The target was a DUF427 domain-containing protein from Pseudomonas knackmussii.

Target sequence: MNTPAHEHPIQIKTHSGRVDVHYDGELIASTQDALVLQEANYPPVFYIPERDTRPGYFVRSPHHTFCPFKGEASYYNLVHEGRVSENAAWTYEAPKASVAMIRGHIAFYPEQVRIHAED

Starting minibinder: RRRVIDLSGYSQSELLRLLREARRRARGEIAEILDDFIRAVENPPPGIFDIIDYVREEFAEILQ

In silico complex, binder last:
């Protein structure tokens, strides 16, 4: 097989500054070590180190997906005081080698959280 | 001499059947690529990028 005709560029850069994530008014993550993943022509995505998240808001979902470029994604529901947002965050526990940097990081759908990034 | 194979009309289940048939005959790197395609079509990530259409296009190239 040869597939040289399609390019799917993924670039990962470190973000300079603090990134805070709020869910339902609660601060659920705060980091100085966020990554920014730029994939093809899609909007960039922040990846937050799991160590910088507050685990009480995250509940493992049985949902999984697979991306040929990044690997298998596992999902979390976000929860706070009876509110549940299903599959609102994801992580790659064993990412493909080309994006190995995102291992141990959690990303969020922007419509499910409020993300504030300092420059 | 390259044939044009069009999989755009195939449903997800039809695509999986063809992928699995091809996988049984594949070896080496092609087998690994087909495994990834099968997993992606079985459990596609949500979002803007339509991974199933991507697989349709790339698999058609393999069949040629």
């Amino acid at each position: 097989m040869n597939t040289p005709a399609h390019e799917h560029p993924i670039q990962i850069k470190t973000h300079s500054g603090r990134v805070d994530v709020h869910y339902d008014g609660e601060l659920i993550a705060s980091t100085q070590d966020a990554l920014v993943l730029q994939e093809a022509n899609y909007p960039p995505v922040f990846y937050i180190p799991e160590r910088d998240t507050r685990p009480g808001y995250f509940v493992r979902s049985p949902h999984h997906t697979f991306c040929p470029f990044k690997g298998e994604a596992s999902y979390y529901n976000l929860v706070h005081e009876g509110r549940v947002s299903e599959n609102a965050a994801w992580t790659y526990e064993a990412p493909k080698a080309s994006v190995a940097m995102i291992r141990g990081h959690i990303a969020f759908y922007p419509e499910q959280v409020r993300i504030h990034a300092e420059d | 001499r390259r044939r044009v194979i069009d999989l755009s009309g195939y449903s997800q289940s039809e695509l999986l059947r063809l992928l699995r048939e091809a996988r049984r005959r594949a070896r080496g790197e092609i087998a690994e690529i087909l495994d990834d395609f099968i997993r992606a079509v079985e459990n596609p990530p949500p979002g803007i990028f339509d991974i199933i259409d991507y697989v349709r296009e790339e698999f058609a190239e393999i069949l040629q």

Every structure and binding effect described here was computed, not measured.

## Variant 1: G47E

G47E was predicted to improve binding, and it became the baseline. The starting design had no reliable pose, so we had no old contacts to compare. The new glutamate, in a binder loop, rested against the target's Tyr109. It also lay near the target's like-charged Glu111, a cost the packing may have outweighed.

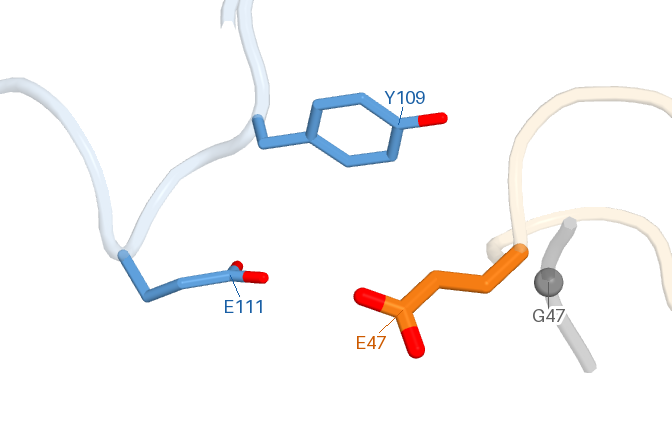
G47E with the target's Tyr109 and Glu111; close-ups show old side chains in gray, new ones in orange and target residues in blue. Here and below, any dashes link polar atoms that lie close in one sampled model; some don't hold up in repeat predictions, and the text doesn't count them.

## Variant 2: I48E

Next door, I48E was predicted to improve binding greatly and was kept. The isoleucine had leaned on the target's Tyr42, whereas the glutamate lay against its Val45 and Trp90. Perhaps the loop sat better this way, but those contacts did not explain why a charge helped so much.

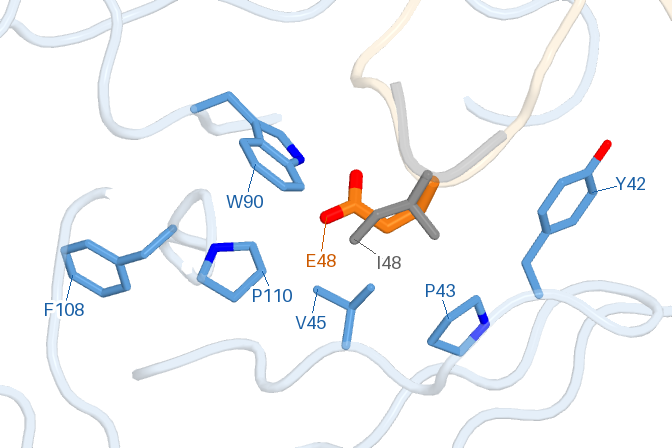
I48E with the target's Tyr42, Val45, Trp90 and nearby residues.

## Variant 3: E58Q

E58Q, in the binder's third helix, was predicted to impair binding severely. The glutamate had only grazed the target's Pro4 and Ala5, and the glutamine settled against Pro4 and His6. The likelier cost lay elsewhere: binder Phe37 left the target's Pro68 and Phe69, and binder Arg39 lost its salt bridge to target Glu72.

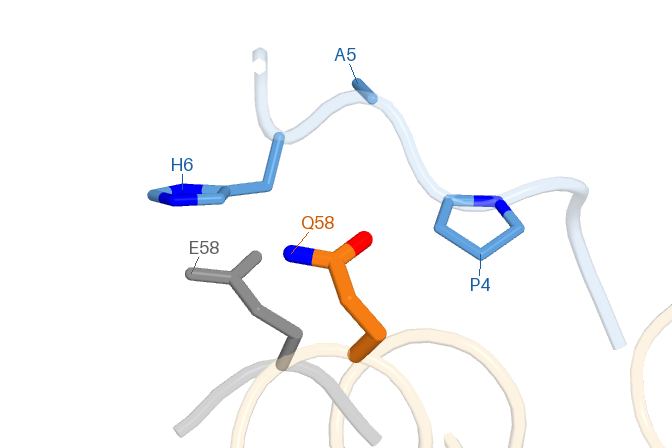
E58Q with the target's Pro4, Ala5 and His6.

## Variant 4: D36Y+N43Y+F49V

D36Y+N43Y+F49V was predicted to impair binding so badly that no reliable pose remained. In the binder's second helix, Asp36 had touched target Phe66 and paired with Lys96. In its loop, Asn43 had touched target Thr65 and shared a backbone hydrogen bond with Phe66, while Phe49 had met the target's His8, Glu39, Tyr42, Cys67 and Phe69. With all three changed, we could not assign blame.

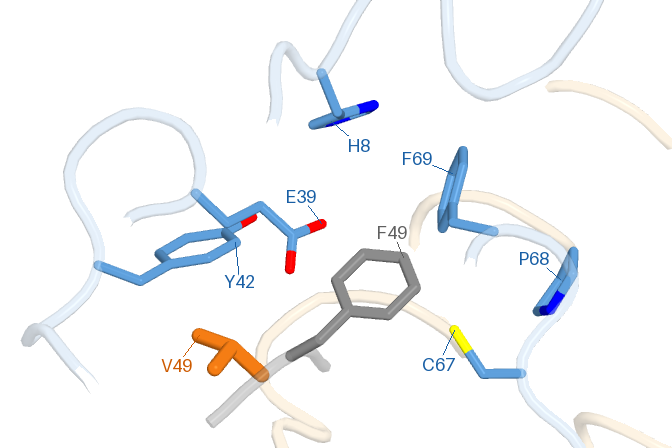
F49V with the target's His8, Glu39, Tyr42, Cys67, Pro68 and Phe69.

## Variant 5: R39W

For R39W, in the second helix, the prediction was greatly impaired binding. The arginine had lain on the target's Phe66 and formed a salt bridge with Glu72. Tryptophan touched both but could not pair with the charge, which probably mattered. Binder Phe37 also came off the target's Pro68 and Phe69.

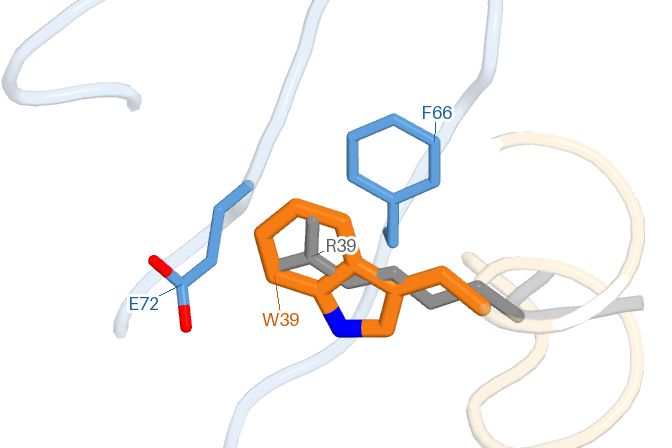
R39W with the target's Phe66 and Glu72.

## Variant 6: F49P+E57A

F49P+E57A was predicted to improve binding and became the baseline. Proline kept only target Tyr42 from the phenylalanine's broad patch, and position 57, in the third helix, had no lasting contact either way. The pose shifted: binder Pro45 reached target Thr65, and binder Glu47 touched target Trp90 and hydrogen-bonded to Tyr109. Proline may have stiffened the loop usefully, though neither swap was tested alone.

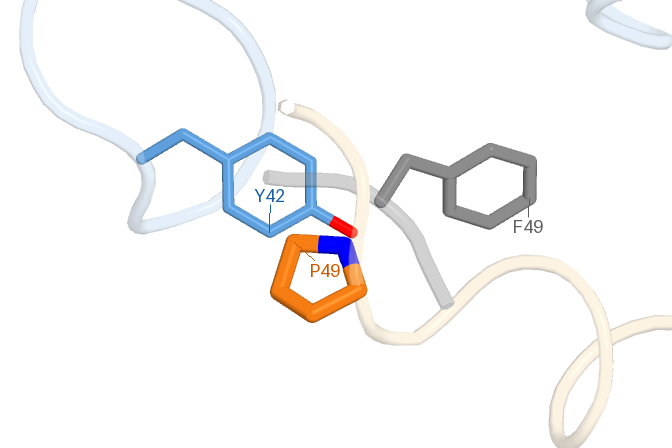
F49P with the target's Tyr42, the old binder laid onto the new pose.

## Variant 7: I33T+N43S+F59L

The three swaps I33T+N43S+F59L were also predicted to improve binding, and all were carried forward. Helical positions 33 and 59 made no lasting target contact before or after. Serine gave up the asparagine's packing on target Thr65, kept the backbone bond to Phe66 and added a hydrogen bond to the backbone of His64. Binder Pro46 settled on the target's Tyr75 and Trp90, while binder Glu47 left Tyr109. The credit belonged to the set.

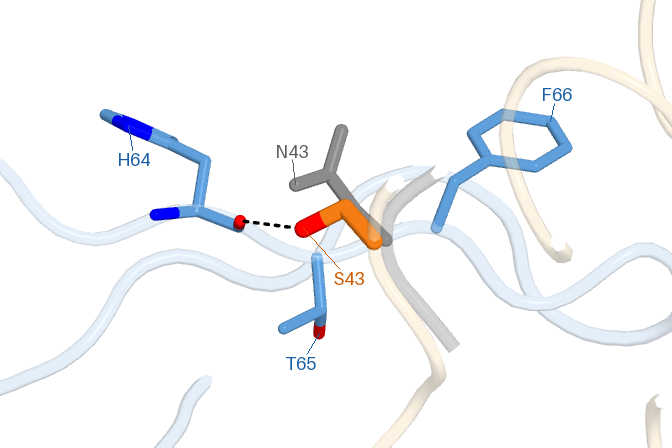
N43S with the target's His64, Thr65 and Phe66.

## Variant 8: D36A+S43T+E48I

D36A+S43T+E48I was predicted to impair binding. Alanine lost the salt bridge to target Lys96, and threonine lost the hydrogen bond to target His64. Binder Glu48, which by now paired with target Lys70, gave way to an isoleucine touching the target's His8, Glu39, Tyr42 and Phe69. That extra packing apparently could not repay three lost polar links.

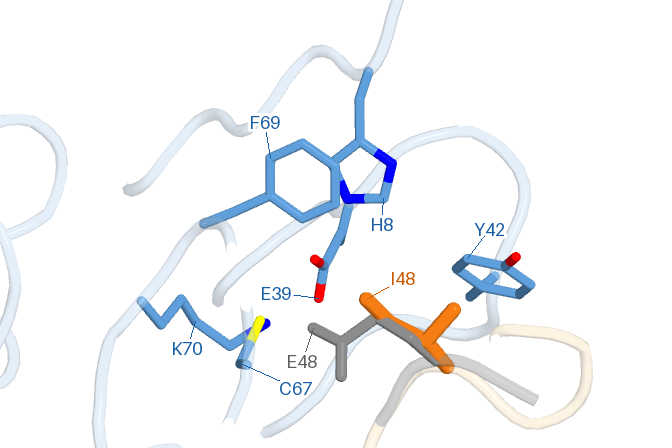
E48I with the target's His8, Glu39, Tyr42, Cys67, Phe69 and Lys70.

## Variant 9: E29S

Binding was predicted to be impaired by E29S, in the second helix. Neither side chain held a steady target contact, so there was no local explanation. The distant binder loop did rearrange, with Pro46 leaving the target's Tyr75 and Trp90 and Glu47 returning to target Tyr109.

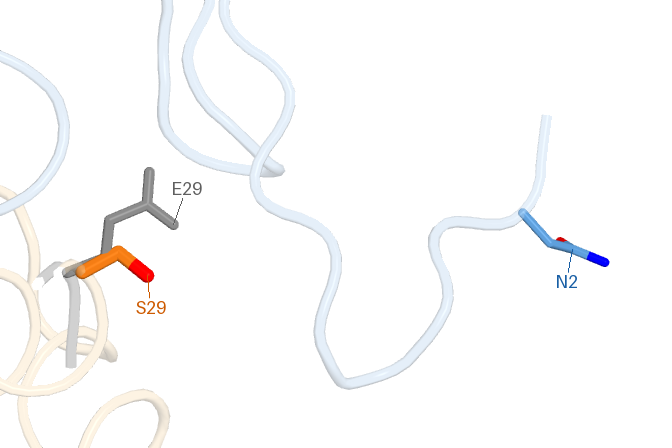
E29S with the target's Asn2.

## Variant 10: E47M

E47M was predicted to impair binding sharply. In the baseline, this glutamate touched the target's Tyr47 and Trp90, hydrogen-bonded to that tyrosine and paired with Lys70, despite the target's Glu39 nearby. Methionine lay against target Trp90, Tyr109 and Pro110 without either polar link, suggesting that hydrophobic contact alone was not enough.

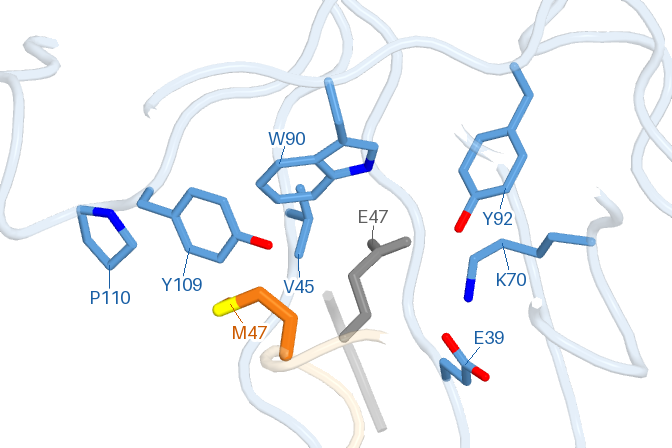
E47M with the target's Glu39, Lys70, Trp90, Tyr109 and nearby residues.

## Variant 11: D36K+F37L+A40L

D36K+F37L+A40L, all in the second helix, was predicted to impair binding heavily. Lysine, sharing the charge of target Lys96, lost the aspartate's contacts. Leucine at 37 lost target Pro68, and leucine at 40 kept Pro68 but lost Phe66. Binder Ser43 shed both hydrogen bonds too, so charge reversal and added bulk may together have unseated this stretch.

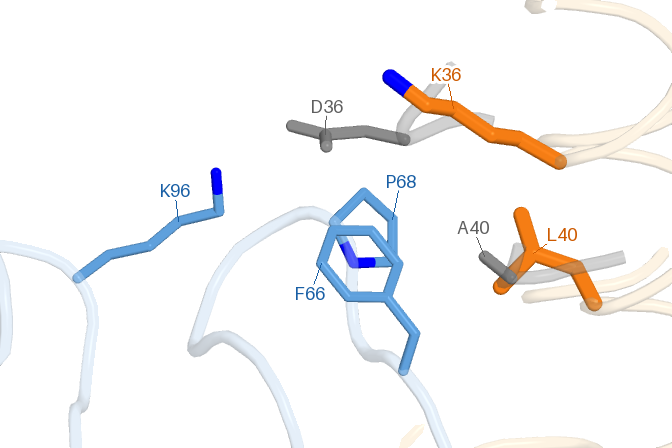
A40L and D36K with the target's Phe66, Pro68 and Lys96.

## Variant 12: E47T

The prediction for E47T was strongly impaired binding. The short threonine kept only target Trp90, losing the links to the target's Tyr47 and Lys70. Together with the methionine result, this suggested that the site wanted both reach and negative charge.

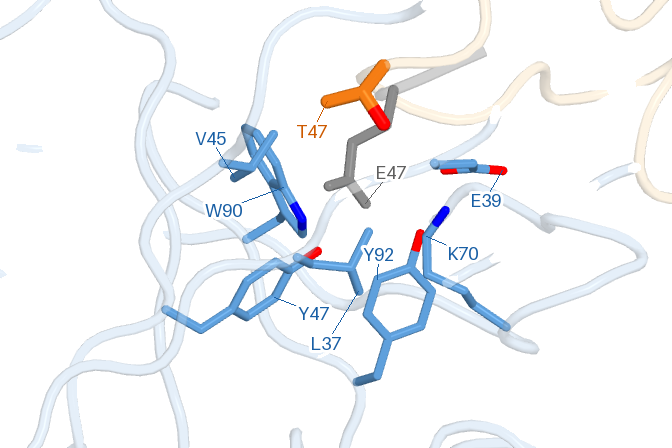
E47T with the target's Tyr47, Lys70, Trp90 and nearby residues.

## Variant 13: E61L

Near the end of the third helix, E61L was predicted to impair binding greatly. The glutamate had rested on the target's Ala5, whereas leucine merely brushed Thr3. The binder loop also rearranged as it had with E29S. So small a local loss hardly accounted for the size of the effect.

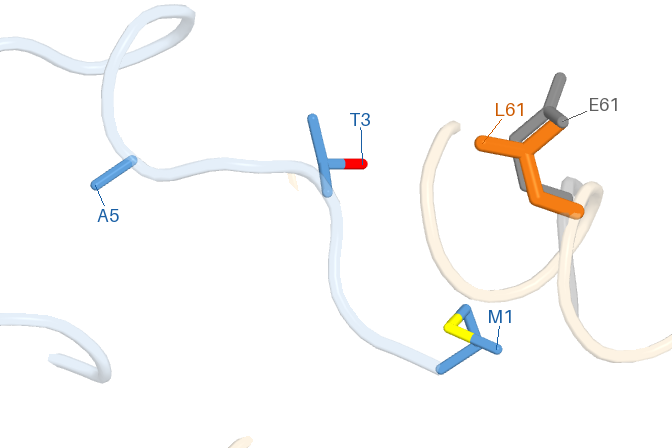
E61L with the target's Met1, Thr3 and Ala5.

## Variant 14: D36Q

D36Q was predicted to leave binding essentially unchanged, and the baseline stayed. Glutamine still touched target Phe66 and replaced the salt bridge to Lys96 with a hydrogen bond. A neutral polar partner evidently sufficed, even though binder Glu58 lost its hold on the target's Ala5 and His6.

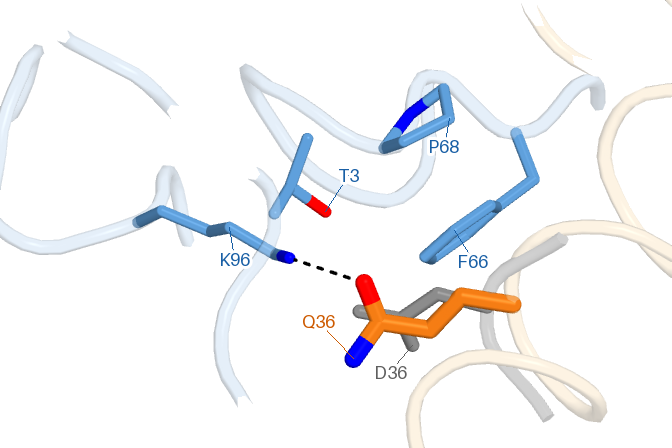
D36Q with the target's Thr3, Phe66, Pro68 and Lys96.

## Variant 15: I30L+D36A+P49W

I30L+D36A+P49W was predicted to impair binding substantially. In the second helix, position 30 lost its faint touch on the target's Met1 and Asn2, while alanine at 36 lost target Lys96 and only skimmed Phe66 and Pro68. Tryptophan reached beyond target Tyr42 to His8 and Glu39, but binder Glu47 lost its packing on target Tyr47. Again, a broader contact did not rescue the combination.

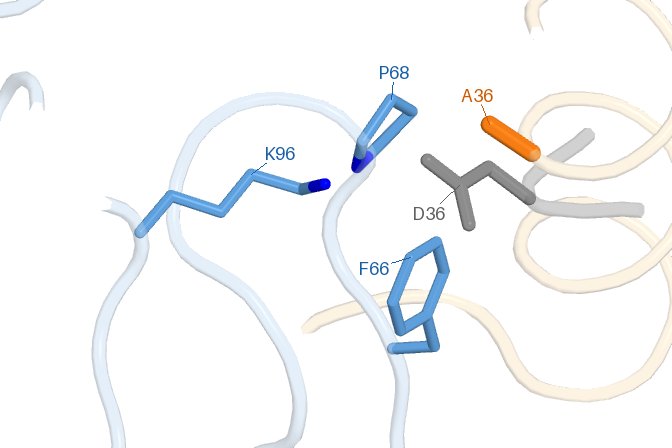
D36A with the target's Phe66, Pro68 and Lys96.

## Variant 16: E61A

E61A was predicted to impair binding. Packing on target Ala5 gave way to a backbone hydrogen bond with Asn2, and binder Pro46 again left the target's Tyr75 and Trp90. Both nonpolar replacements had now fared worse than glutamate, for reasons the contacts left unclear.

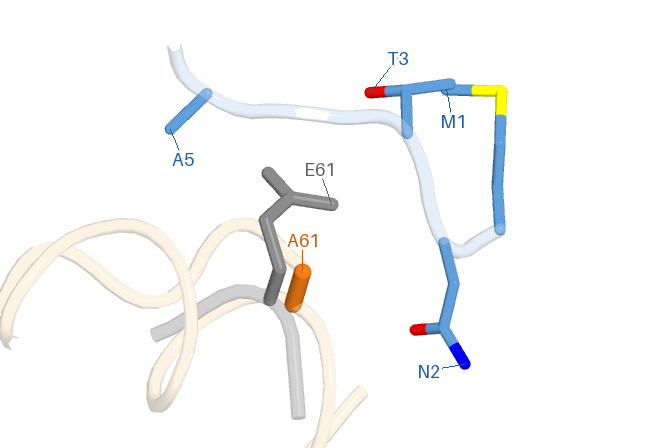
E61A with the target's Met1, Asn2, Thr3 and Ala5.

## Variant 17: S43Y

With S43Y, binding was predicted to be impaired. Tyrosine kept the backbone bond to target Phe66 and touched Thr65, but lost the serine's hydrogen bond to His64. The binder's Arg39 lost its salt bridge, and its Pro46 left target Tyr75 and Trp90. The ring may have been too bulky here.

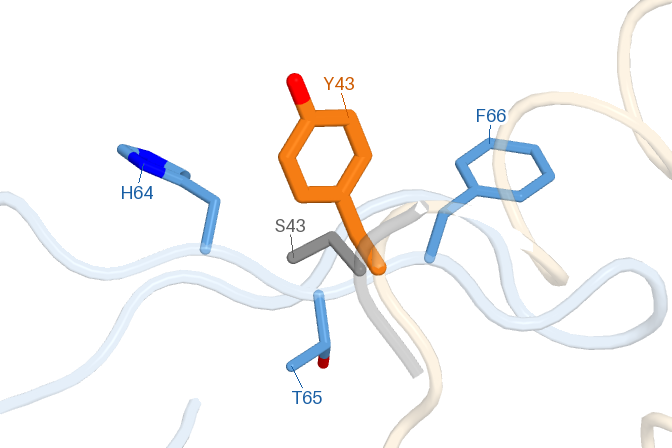
S43Y with the target's His64, Thr65 and Phe66.

So the best design was variant 7, carrying I33T+N43S+G47E+I48E+F49P+E57A+F59L. It had a confidently modelled interface and was predicted to bind far better than the start.

Final sequence: RRRVIDLSGYSQSELLRLLREARRRARGEIAETLDDFIRAVESPPPEEPDIIDYVRAELAEILQ

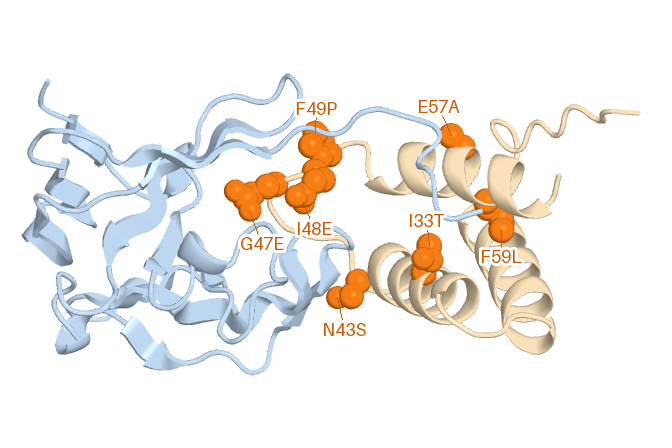
The final complex, with the target pale blue, the binder pale orange and side chains that differ from the start as orange spheres.

What did this target want? The predictions favored a binder loop with glutamates at 47 and 48, both pairing with target Lys70, and the first also hydrogen-bonding to target Tyr47. Around them, prolines at 45, 46 and 49 lay against the target's Phe66, Trp90 and Tyr42 respectively, and a small polar serine at 43 bonded to the target backbone.

On the second helix, the predictions favored arginine at 39 for target Glu72, and aspartate or glutamine at 36 for target Lys96. Binder Phe37 and Ala40 covered the target's Phe66 and Pro68 patch, though neither was tested alone. On the third helix, glutamates at 58 and 61 were preferred beside the target's N-terminal segment.

The predictions argued against trading these polar side chains for hydrophobic ones, even when the replacement touched more of the target, and against assuming that a residue without steady contacts, like binder Glu29, was free to change.